# Fitting a nanobody to a BLUF domain

A binding site built largely from β-strands poses a double chemical problem. Exposed backbone groups need hydrogen-bond partners once water is displaced, while the side chains around them need a surface of matching shape and polarity. Here the target is a BLUF domain-containing protein from Sphingobacteriaceae, and the binder is a 113-residue nanobody. All structures and binding effects are computed rather than measured.

Target sequence: MYFLIYTSYAKSTNEQMLSVLLVQAREKNKACGITGMLLYVRGTFIQLIEGEQAQVKSLYKVIQRDERHLAPVVLMEGEIAERFFSNWSMGYKSISAEQLASEESYKCLNSPSEENKHEIIQLFRILLNEHANYLPVENSFR

Starting nanobody: QVQLVESGGGLVQPGRSLRLSCAASGYIPSDWPMAWYRQAPGKQRELVASITSDGKTYYADSVKGRFTISRDNGKNTVYLQMNSLKPEDTAVYYCNVNIWGYWGQGTQVTVSS

The two are predicted to dock like this:
């Protein structure tokens, strides 16, 4: 099992464009055995994707060409024993700068490493649990 | 640790120009992208313009043709030339480096008669 976290500049987006993006991502992810979480913060996307290594790397190549964001940069990637977000074809969260700043581990995103991998994943879980109900993963898929 | 300092903001009349600068202190890898964001009172922060290390640019539709982003990699500095300013451009402007990485404290731009 493999994971990849990347970040990118979000273009000026509206809720309808984000809704279309999420539907497309969930359909592709389900078909490819991909699970993950997408965060939107201050005009920035941060996304975790996980699945079989070949599928994760293939999906990232598609993500690099997507015109709905800019300049994707891999923060962290590697092998994992099992999925972190197995119930989520693609979780989504839009969060405020104040909400992010209240999480003491958010600074680990500035210097991602093997040493702080667990803190980064836990940050995603905390943020998902507080506001995951905006667009929950459909129960028919999981 | 990287610190970013924005400058060049101010109060100007509609139709005038301002040039914003953002200087980064500390080590900046040459392949990191840079950007300008803005936040008007009561609104979310939005991307205004970005530039990659090799000079590829992006502009929000609201500023295309009026604003120009540029960078000086030798000085770790990013610029925003803002022409034909409108009252709708009134905001605090923030510099960003490495997308998620580092943000400045902002510089106020106010466009009014």

Numbering is sequential along each chain and follows no antibody scheme. In the starting model, binder Pro33, Ala35, Tyr37, Leu47, Ser50, Asn96 and Ile99 gather around target Tyr9. Each mutant is made from the running best, initially this starting nanobody, and compared with it.

## Ile99 to Ala and Gly101 to Phe

In the binder's CDR3 loop, Ile99 rests against target Thr7, Ser8, Tyr9 and Val73, while Gly101 only grazes target Asn110. Computed against the running best, the pair is positive for binding.

Ala99 contacts target Ser8, Tyr9 and Thr44, and both it and binder Asn98 gain backbone hydrogen bonds to Tyr9. Phe101 reaches target Leu75, Pro112 and Ser113. The smaller residue may let the backbone approach while the ring buries nonpolar surface, but their contributions cannot be separated. Both replacements carry forward.

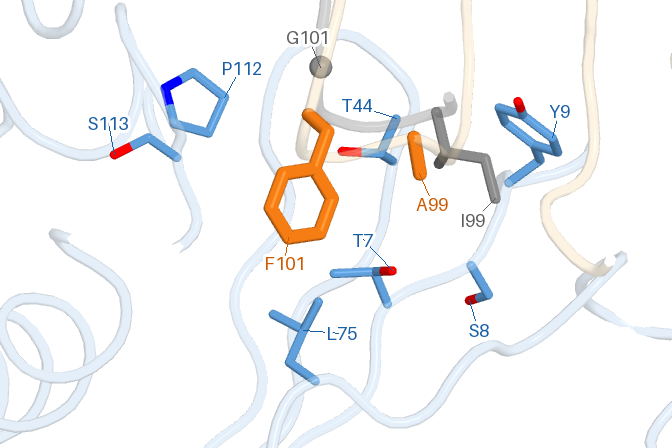
Ile99 to Ala and Gly101 to Phe, with old side chains gray, new ones orange, and target residues including Tyr9, Thr44 and Leu75 blue. Each close-up shows one of several predicted models, with close polar atoms joined by dashes; only those that persist from model to model count as bonds in the text.

## Ala35 to Ile and Ala99 to Tyr

Binder Ala35, in CDR1, touches target Tyr9, to which Ala99 hydrogen-bonds through its backbone. Incorporating these replacements is predicted to reduce affinity sharply.

The mutant cannot be placed reliably on the target, so its contacts are unknown. Both side chains grow, making crowding around Tyr9 a plausible cause.

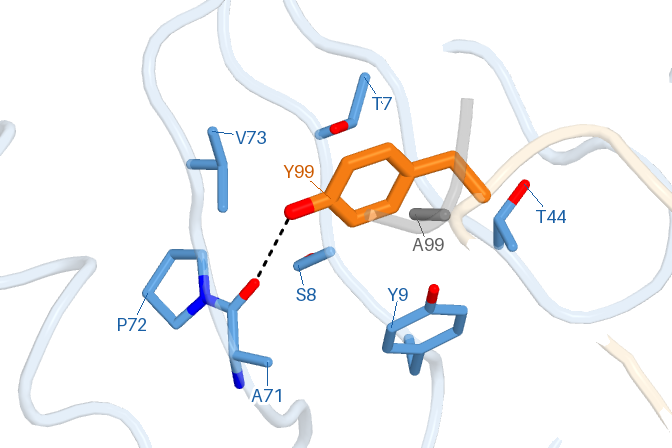
Ala99 to Tyr beside target Thr7, Tyr9, Thr44 and Val73.

## Ala35 to Thr and Tyr58 to Leu

Ala35 adjoins target Tyr9, and Tyr58, in CDR2, lies against target Lys11 and Leu70. The predicted affinity class for this pair is severely compromised.

No dependable binding geometry emerges. Branched threonine may fit poorly beside Tyr9, or leucine may fail to replace a broad aromatic face.

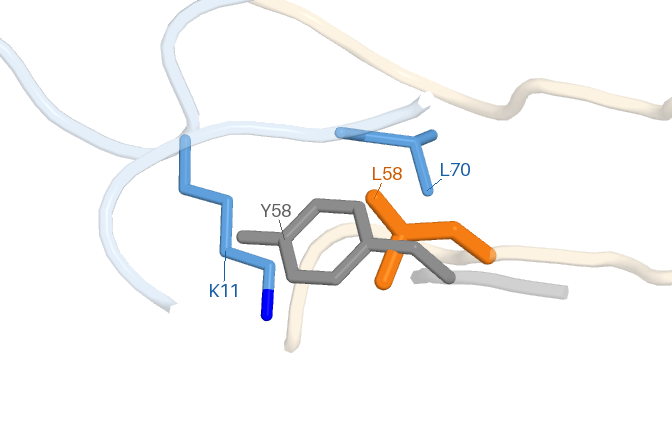
Tyr58 to Leu with target Lys11 and Leu70.

## Pro33 to Leu and Ser50 to Lys

Pro33, in CDR1, contacts target Tyr9, Ala71 and Val73 and makes a backbone hydrogen bond to Tyr9, which CDR2 Ser50 also touches. These replacements are expected to lower affinity for the target greatly.

The modelled complex is too uncertain to interpret. Losing proline's backbone restraint could matter, as could forcing longer side chains around Tyr9.

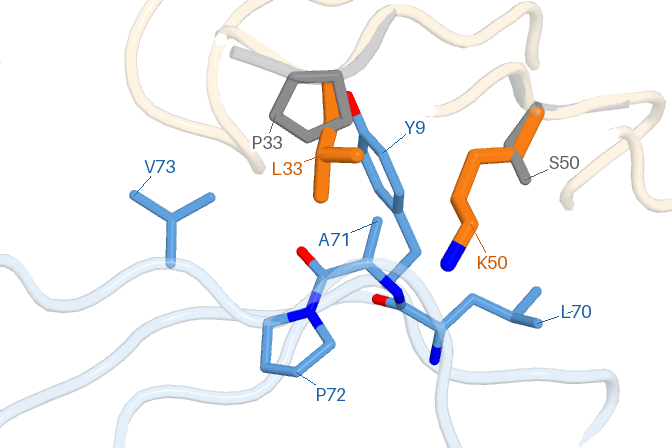
Pro33 to Leu and Ser50 to Lys, overlaid on the earlier design's pose near target Tyr9, Leu70 and Ala71.

## Ala35 to Leu and Trp100 to Ser

Ala35 meets target Tyr9, while CDR3 Trp100 spreads across target Thr7, Ile46, Leu75, Leu109, Pro112 and Ile120. Against the running best, the computed outcome is strongly negative for binding.

The mutant has no trustworthy placement. Leucine may crowd Tyr9, and small, polar serine would probably leave a hydrophobic patch uncovered.

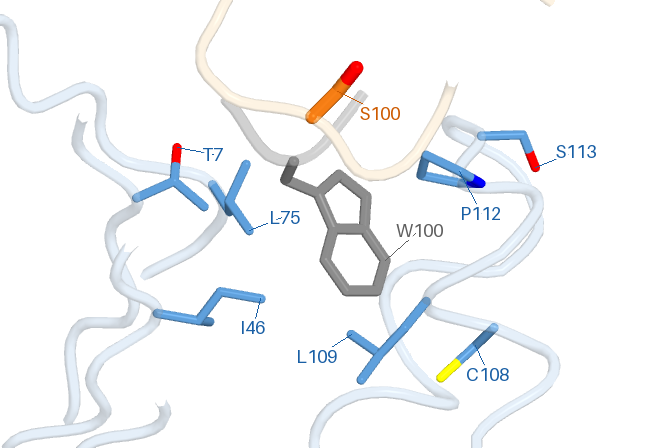
Trp100 to Ser, overlaid on the earlier design's pose near target Ile46, Leu75 and Leu109.

## Trp100 to His and Tyr102 to Ser

Trp100 covers that same patch, whereas binder Tyr102 merely brushes target Pro112. Incorporating both replacements is predicted to leave affinity about the same.

His100 retains target Thr7, Ile46 and Leu109, Ser102 has no lasting contact, and binder Phe101 loses target Leu75. The full tryptophan ring system therefore seems dispensable. The running best stays unchanged.

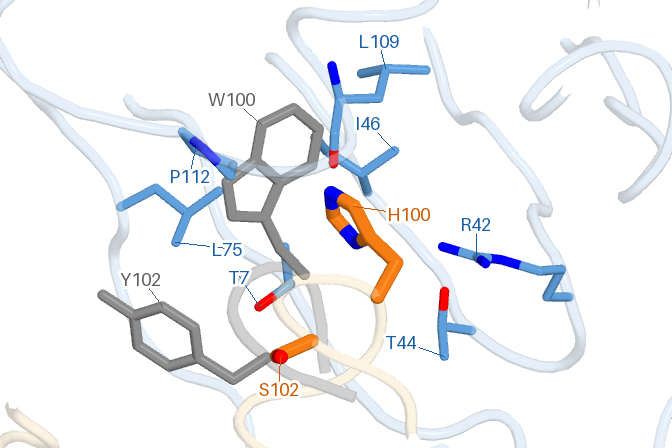
Trp100 to His and Tyr102 to Ser with target Thr7, Ile46, Leu109 and Pro112.

## Met34 to Lys and Trp100 to Ile

Met34, in CDR1, has only marginal contact with target Tyr9, and Trp100 occupies the patch around target Ile46. The predicted affinity class for this mutant is improved.

Lys34 remains marginal, and Ile100 contacts target Thr7 and Ile46. Binder Phe101 gains target Leu109 and Asn110, and binder Thr52 gains target Ala71, although binder Asn98 loses target Val73. A compact hydrophobic residue may let its neighbours settle more closely, but a contribution from Lys34 cannot be excluded. Both replacements join the running best.

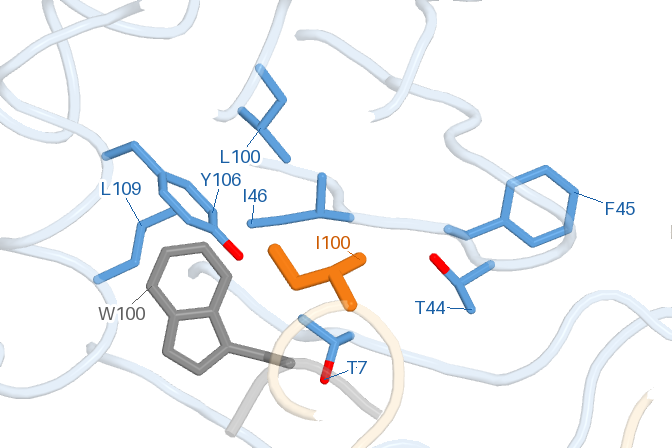
Trp100 to Ile among target Thr7, Thr44, Ile46 and Leu109.

## Ala99 to Gly and Phe101 to Ile

Ala99 now sits against target Thr7, Ser8, Tyr9 and Thr44, and Phe101 against target Leu75, Leu109 and Asn110. This pair is expected to lower affinity for the target.

Gly99 keeps only the backbone hydrogen bond, and Ile101 meets target Leu75 and Glu114. The binder shifts: its Tyr58 gains hydrogen bonds to target Ser12, but its Pro33 loses hold of target Tyr9. New peripheral bonds apparently do not repay the loss of central packing.

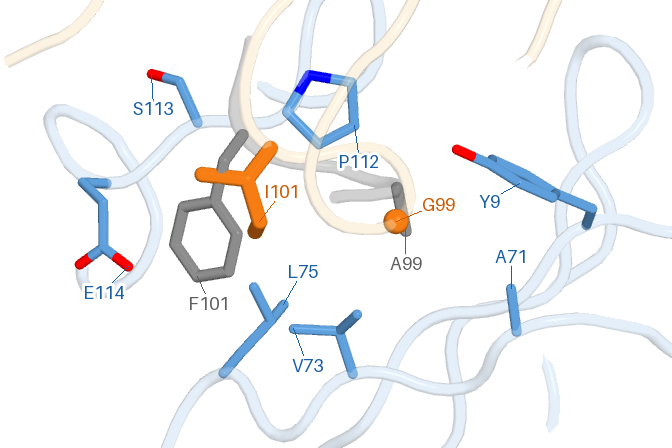
Ala99 to Gly and Phe101 to Ile near target Tyr9, Leu75 and Glu114, with the old binder overlaid on the new pose.

## Pro33 to Ile and Tyr58 to Phe

Pro33 fits against target Tyr9, Ala71 and Val73, and Tyr58 against target Lys11 and Leu70. Computed against the running best, the mutant is strongly negative for binding.

Its position on the target is uncertain. Trading proline's ring for a branched chain seems more disruptive than removing a hydroxyl, but either could be responsible.

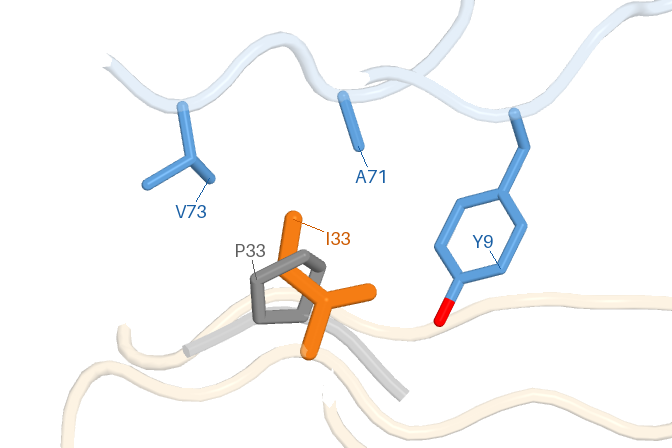
Pro33 to Ile with target Tyr9, Ala71 and Val73.

## Ser50 to Arg and Tyr58 to Ser

In CDR2, Ser50 borders target Tyr9 and Tyr58 covers target Lys11 and Leu70. Incorporating these replacements is predicted to reduce affinity greatly.

The model yields no reliable arrangement. Arginine may be hard to accommodate near Tyr9, while serine offers little of the lost ring's surface.

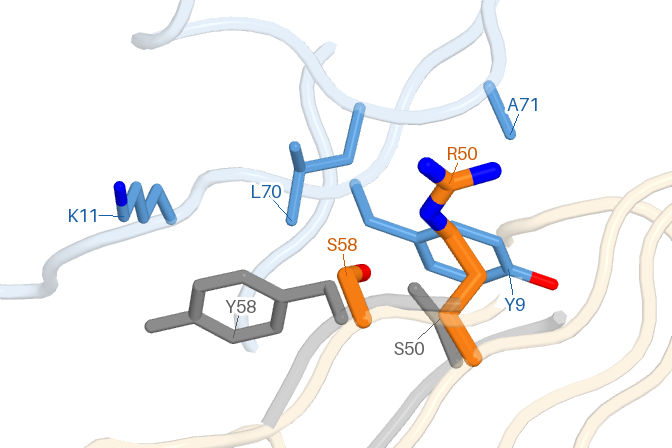
Ser50 to Arg and Tyr58 to Ser with target Tyr9, Lys11, Leu70 and Ala71.

## Ala99 to Gly and Phe101 to Gly

Ala99 lines the target strand from Thr7 to Tyr9, and Phe101 spans target Leu75, Leu109 and Asn110. The predicted affinity class here is compromised.

Both glycines only skim the target. Binder Asn96 and Asn98 gain hydrogen bonds, but binder Pro33, Arg45 and Thr52 lose packing contacts. Glycine probably costs buried surface and makes the loop harder to hold in place.

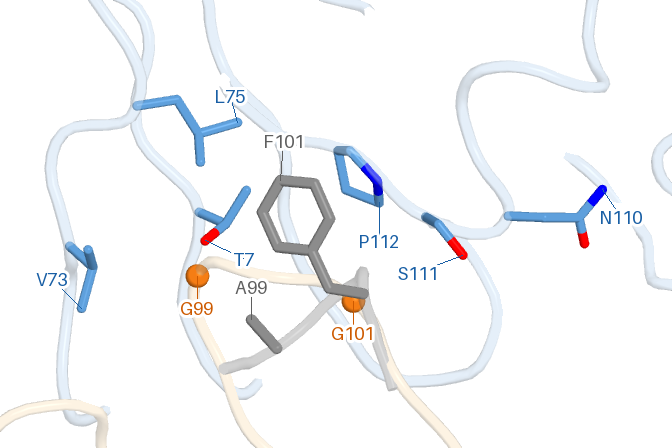
Ala99 to Gly and Phe101 to Gly near target Thr7, Leu75 and Asn110, with the old binder overlaid on the new pose.

## Pro29 to Asn and Asn98 to His

Pro29, in CDR1, has no persistent target contact, and Asn98 makes a backbone hydrogen bond to target Tyr9. These replacements are expected to raise affinity for the target.

Asn29 likewise finds no steady partner, and His98 lightly touches target Thr7, Tyr9, Val73 and Leu75. The gains lie elsewhere: binder Phe101 reaches target Tyr106, and binder Tyr102 hydrogen-bonds to target Asn110. The replaced residues' own contacts do not explain the result, which may reflect an adjustment of CDR3. Both carry forward.

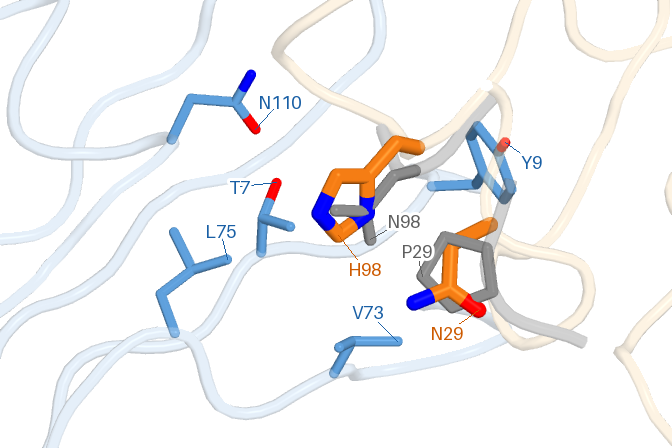
Asn98 to His and Pro29 to Asn with target Tyr9, Val73, Leu75 and Asn110.

## His98 to Val and Phe101 to Tyr

His98 grazes the target's strands, while Phe101 contacts target Leu75, Tyr106, Leu109 and Asn110. Relative to the running best, the computed effect on binding is strongly negative.

Val98 brushes target Thr7 and Tyr9, Tyr101 keeps only Leu75 and Leu109, and binder Pro33 loses its packing against Tyr9. The added hydroxyl may suit this largely nonpolar patch poorly, or branched valine may distort the loop.

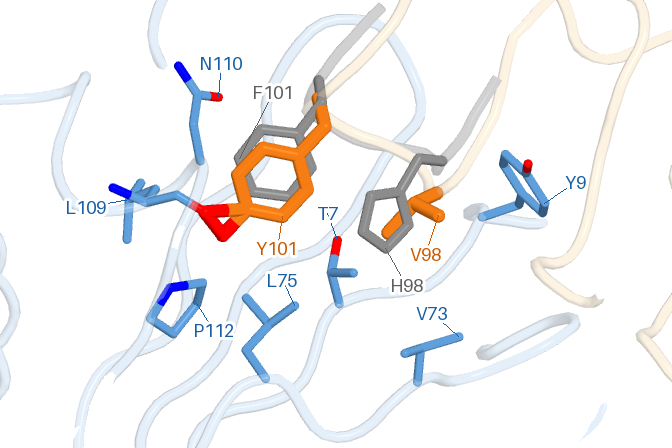
His98 to Val and Phe101 to Tyr with target Tyr9, Leu75, Leu109 and Asn110.

## Lys34 to Arg and His98 to Arg

Binder Lys34 and His98 make only glancing contacts, both including target Tyr9. Incorporating the arginines is not predicted to alter affinity appreciably.

Arg34 stays marginal, while Arg98 hydrogen-bonds to target Asn110, including its backbone. The cost of desolvating and ordering a long side chain may cancel that gain. Neither replacement is kept.

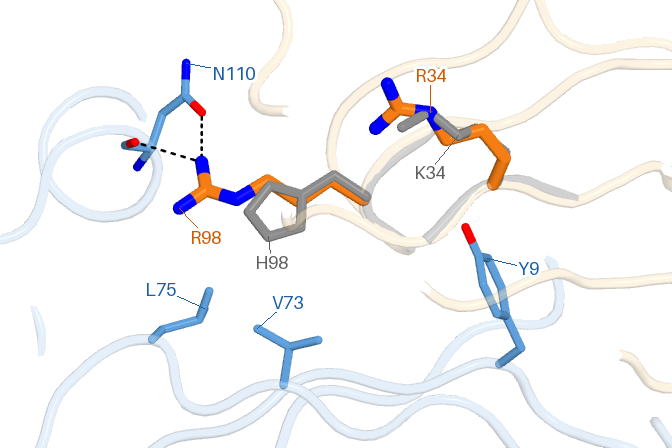
Lys34 to Arg and His98 to Arg with target Tyr9, Val73, Leu75 and Asn110.

## Pro33 to Ala and Ser50 to Tyr

Pro33 touches target Tyr9, Ala71 and Val73, and Ser50 touches Tyr9. Predicted affinity for this pair falls in the compromised class.

Ala33 preserves the hydrogen bond and packing with Tyr9 but loses Ala71 and Val73. Tyr50 contacts target Leu70 and Ala71 instead of Tyr9. The new ring apparently does not make up for the original fit.

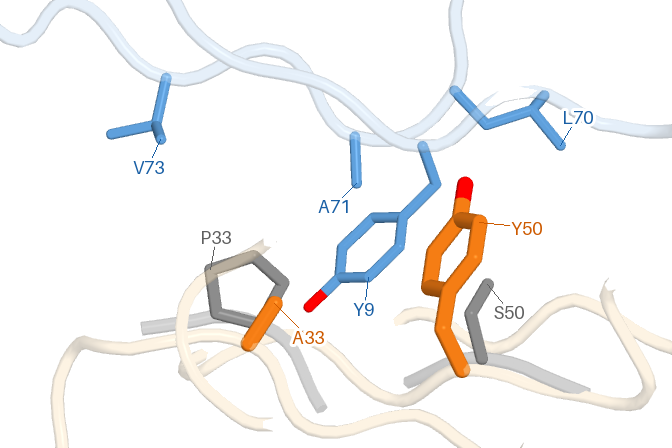
Pro33 to Ala and Ser50 to Tyr with target Tyr9, Leu70, Ala71 and Val73.

## The overall best and what the target wants

The best design combines Pro29 to Asn, Met34 to Lys, Asn98 to His, Ile99 to Ala, Trp100 to Ile and Gly101 to Phe. Its predicted binding is far better than that of the start, and its interface is modelled with confidence.

Final nanobody: QVQLVESGGGLVQPGRSLRLSCAASGYINSDWPKAWYRQAPGKQRELVASITSDGKTYYADSVKGRFTISRDNGKNTVYLQMNSLKPEDTAVYYCNVHAIFYWGQGTQVTVSS

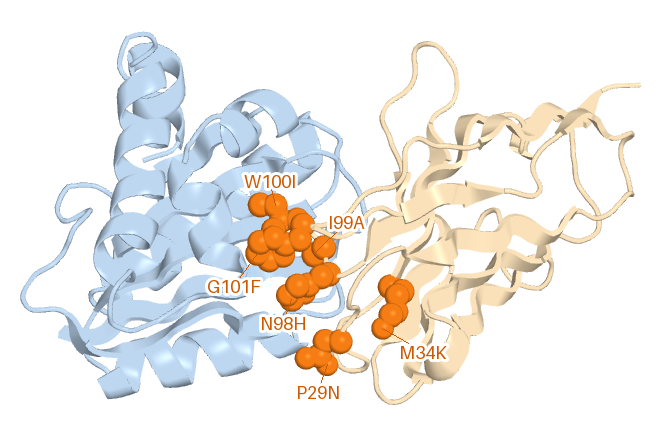
The final complex, with the target pale blue, the binder pale orange and side chains that differ from the start as orange spheres.

The predictions favor a close enclosure of target Tyr9. Compact binder Pro33, Ala35, Ser50 and Ala99 surround it together with Tyr37 and Asn96, and hydrogen bonds come from Asn96 and the backbones of Pro33 and Ala99. Nearby, binder Tyr58 supplies an aromatic face for target Lys11 and Leu70.

In CDR3, they favor isoleucine at position 100 against target Thr7 and Ile46, though tryptophan and histidine are accommodated. Position 101 does best with phenylalanine, bridging target Leu75 and the helix bearing Tyr106, Leu109 and Asn110. Binder positions 34 and 98 accept some variation.

Because the replacements come in pairs, the warnings for individual positions are inferences. The predictions argue against enlarging binder positions 35, 50 or 99, replacing Pro33, Tyr58 or Phe101, or cutting back to glycine at 99 or serine at 100. Extra hydrogen bonds alone do not ensure better predicted binding, especially when packing around target Tyr9 is lost.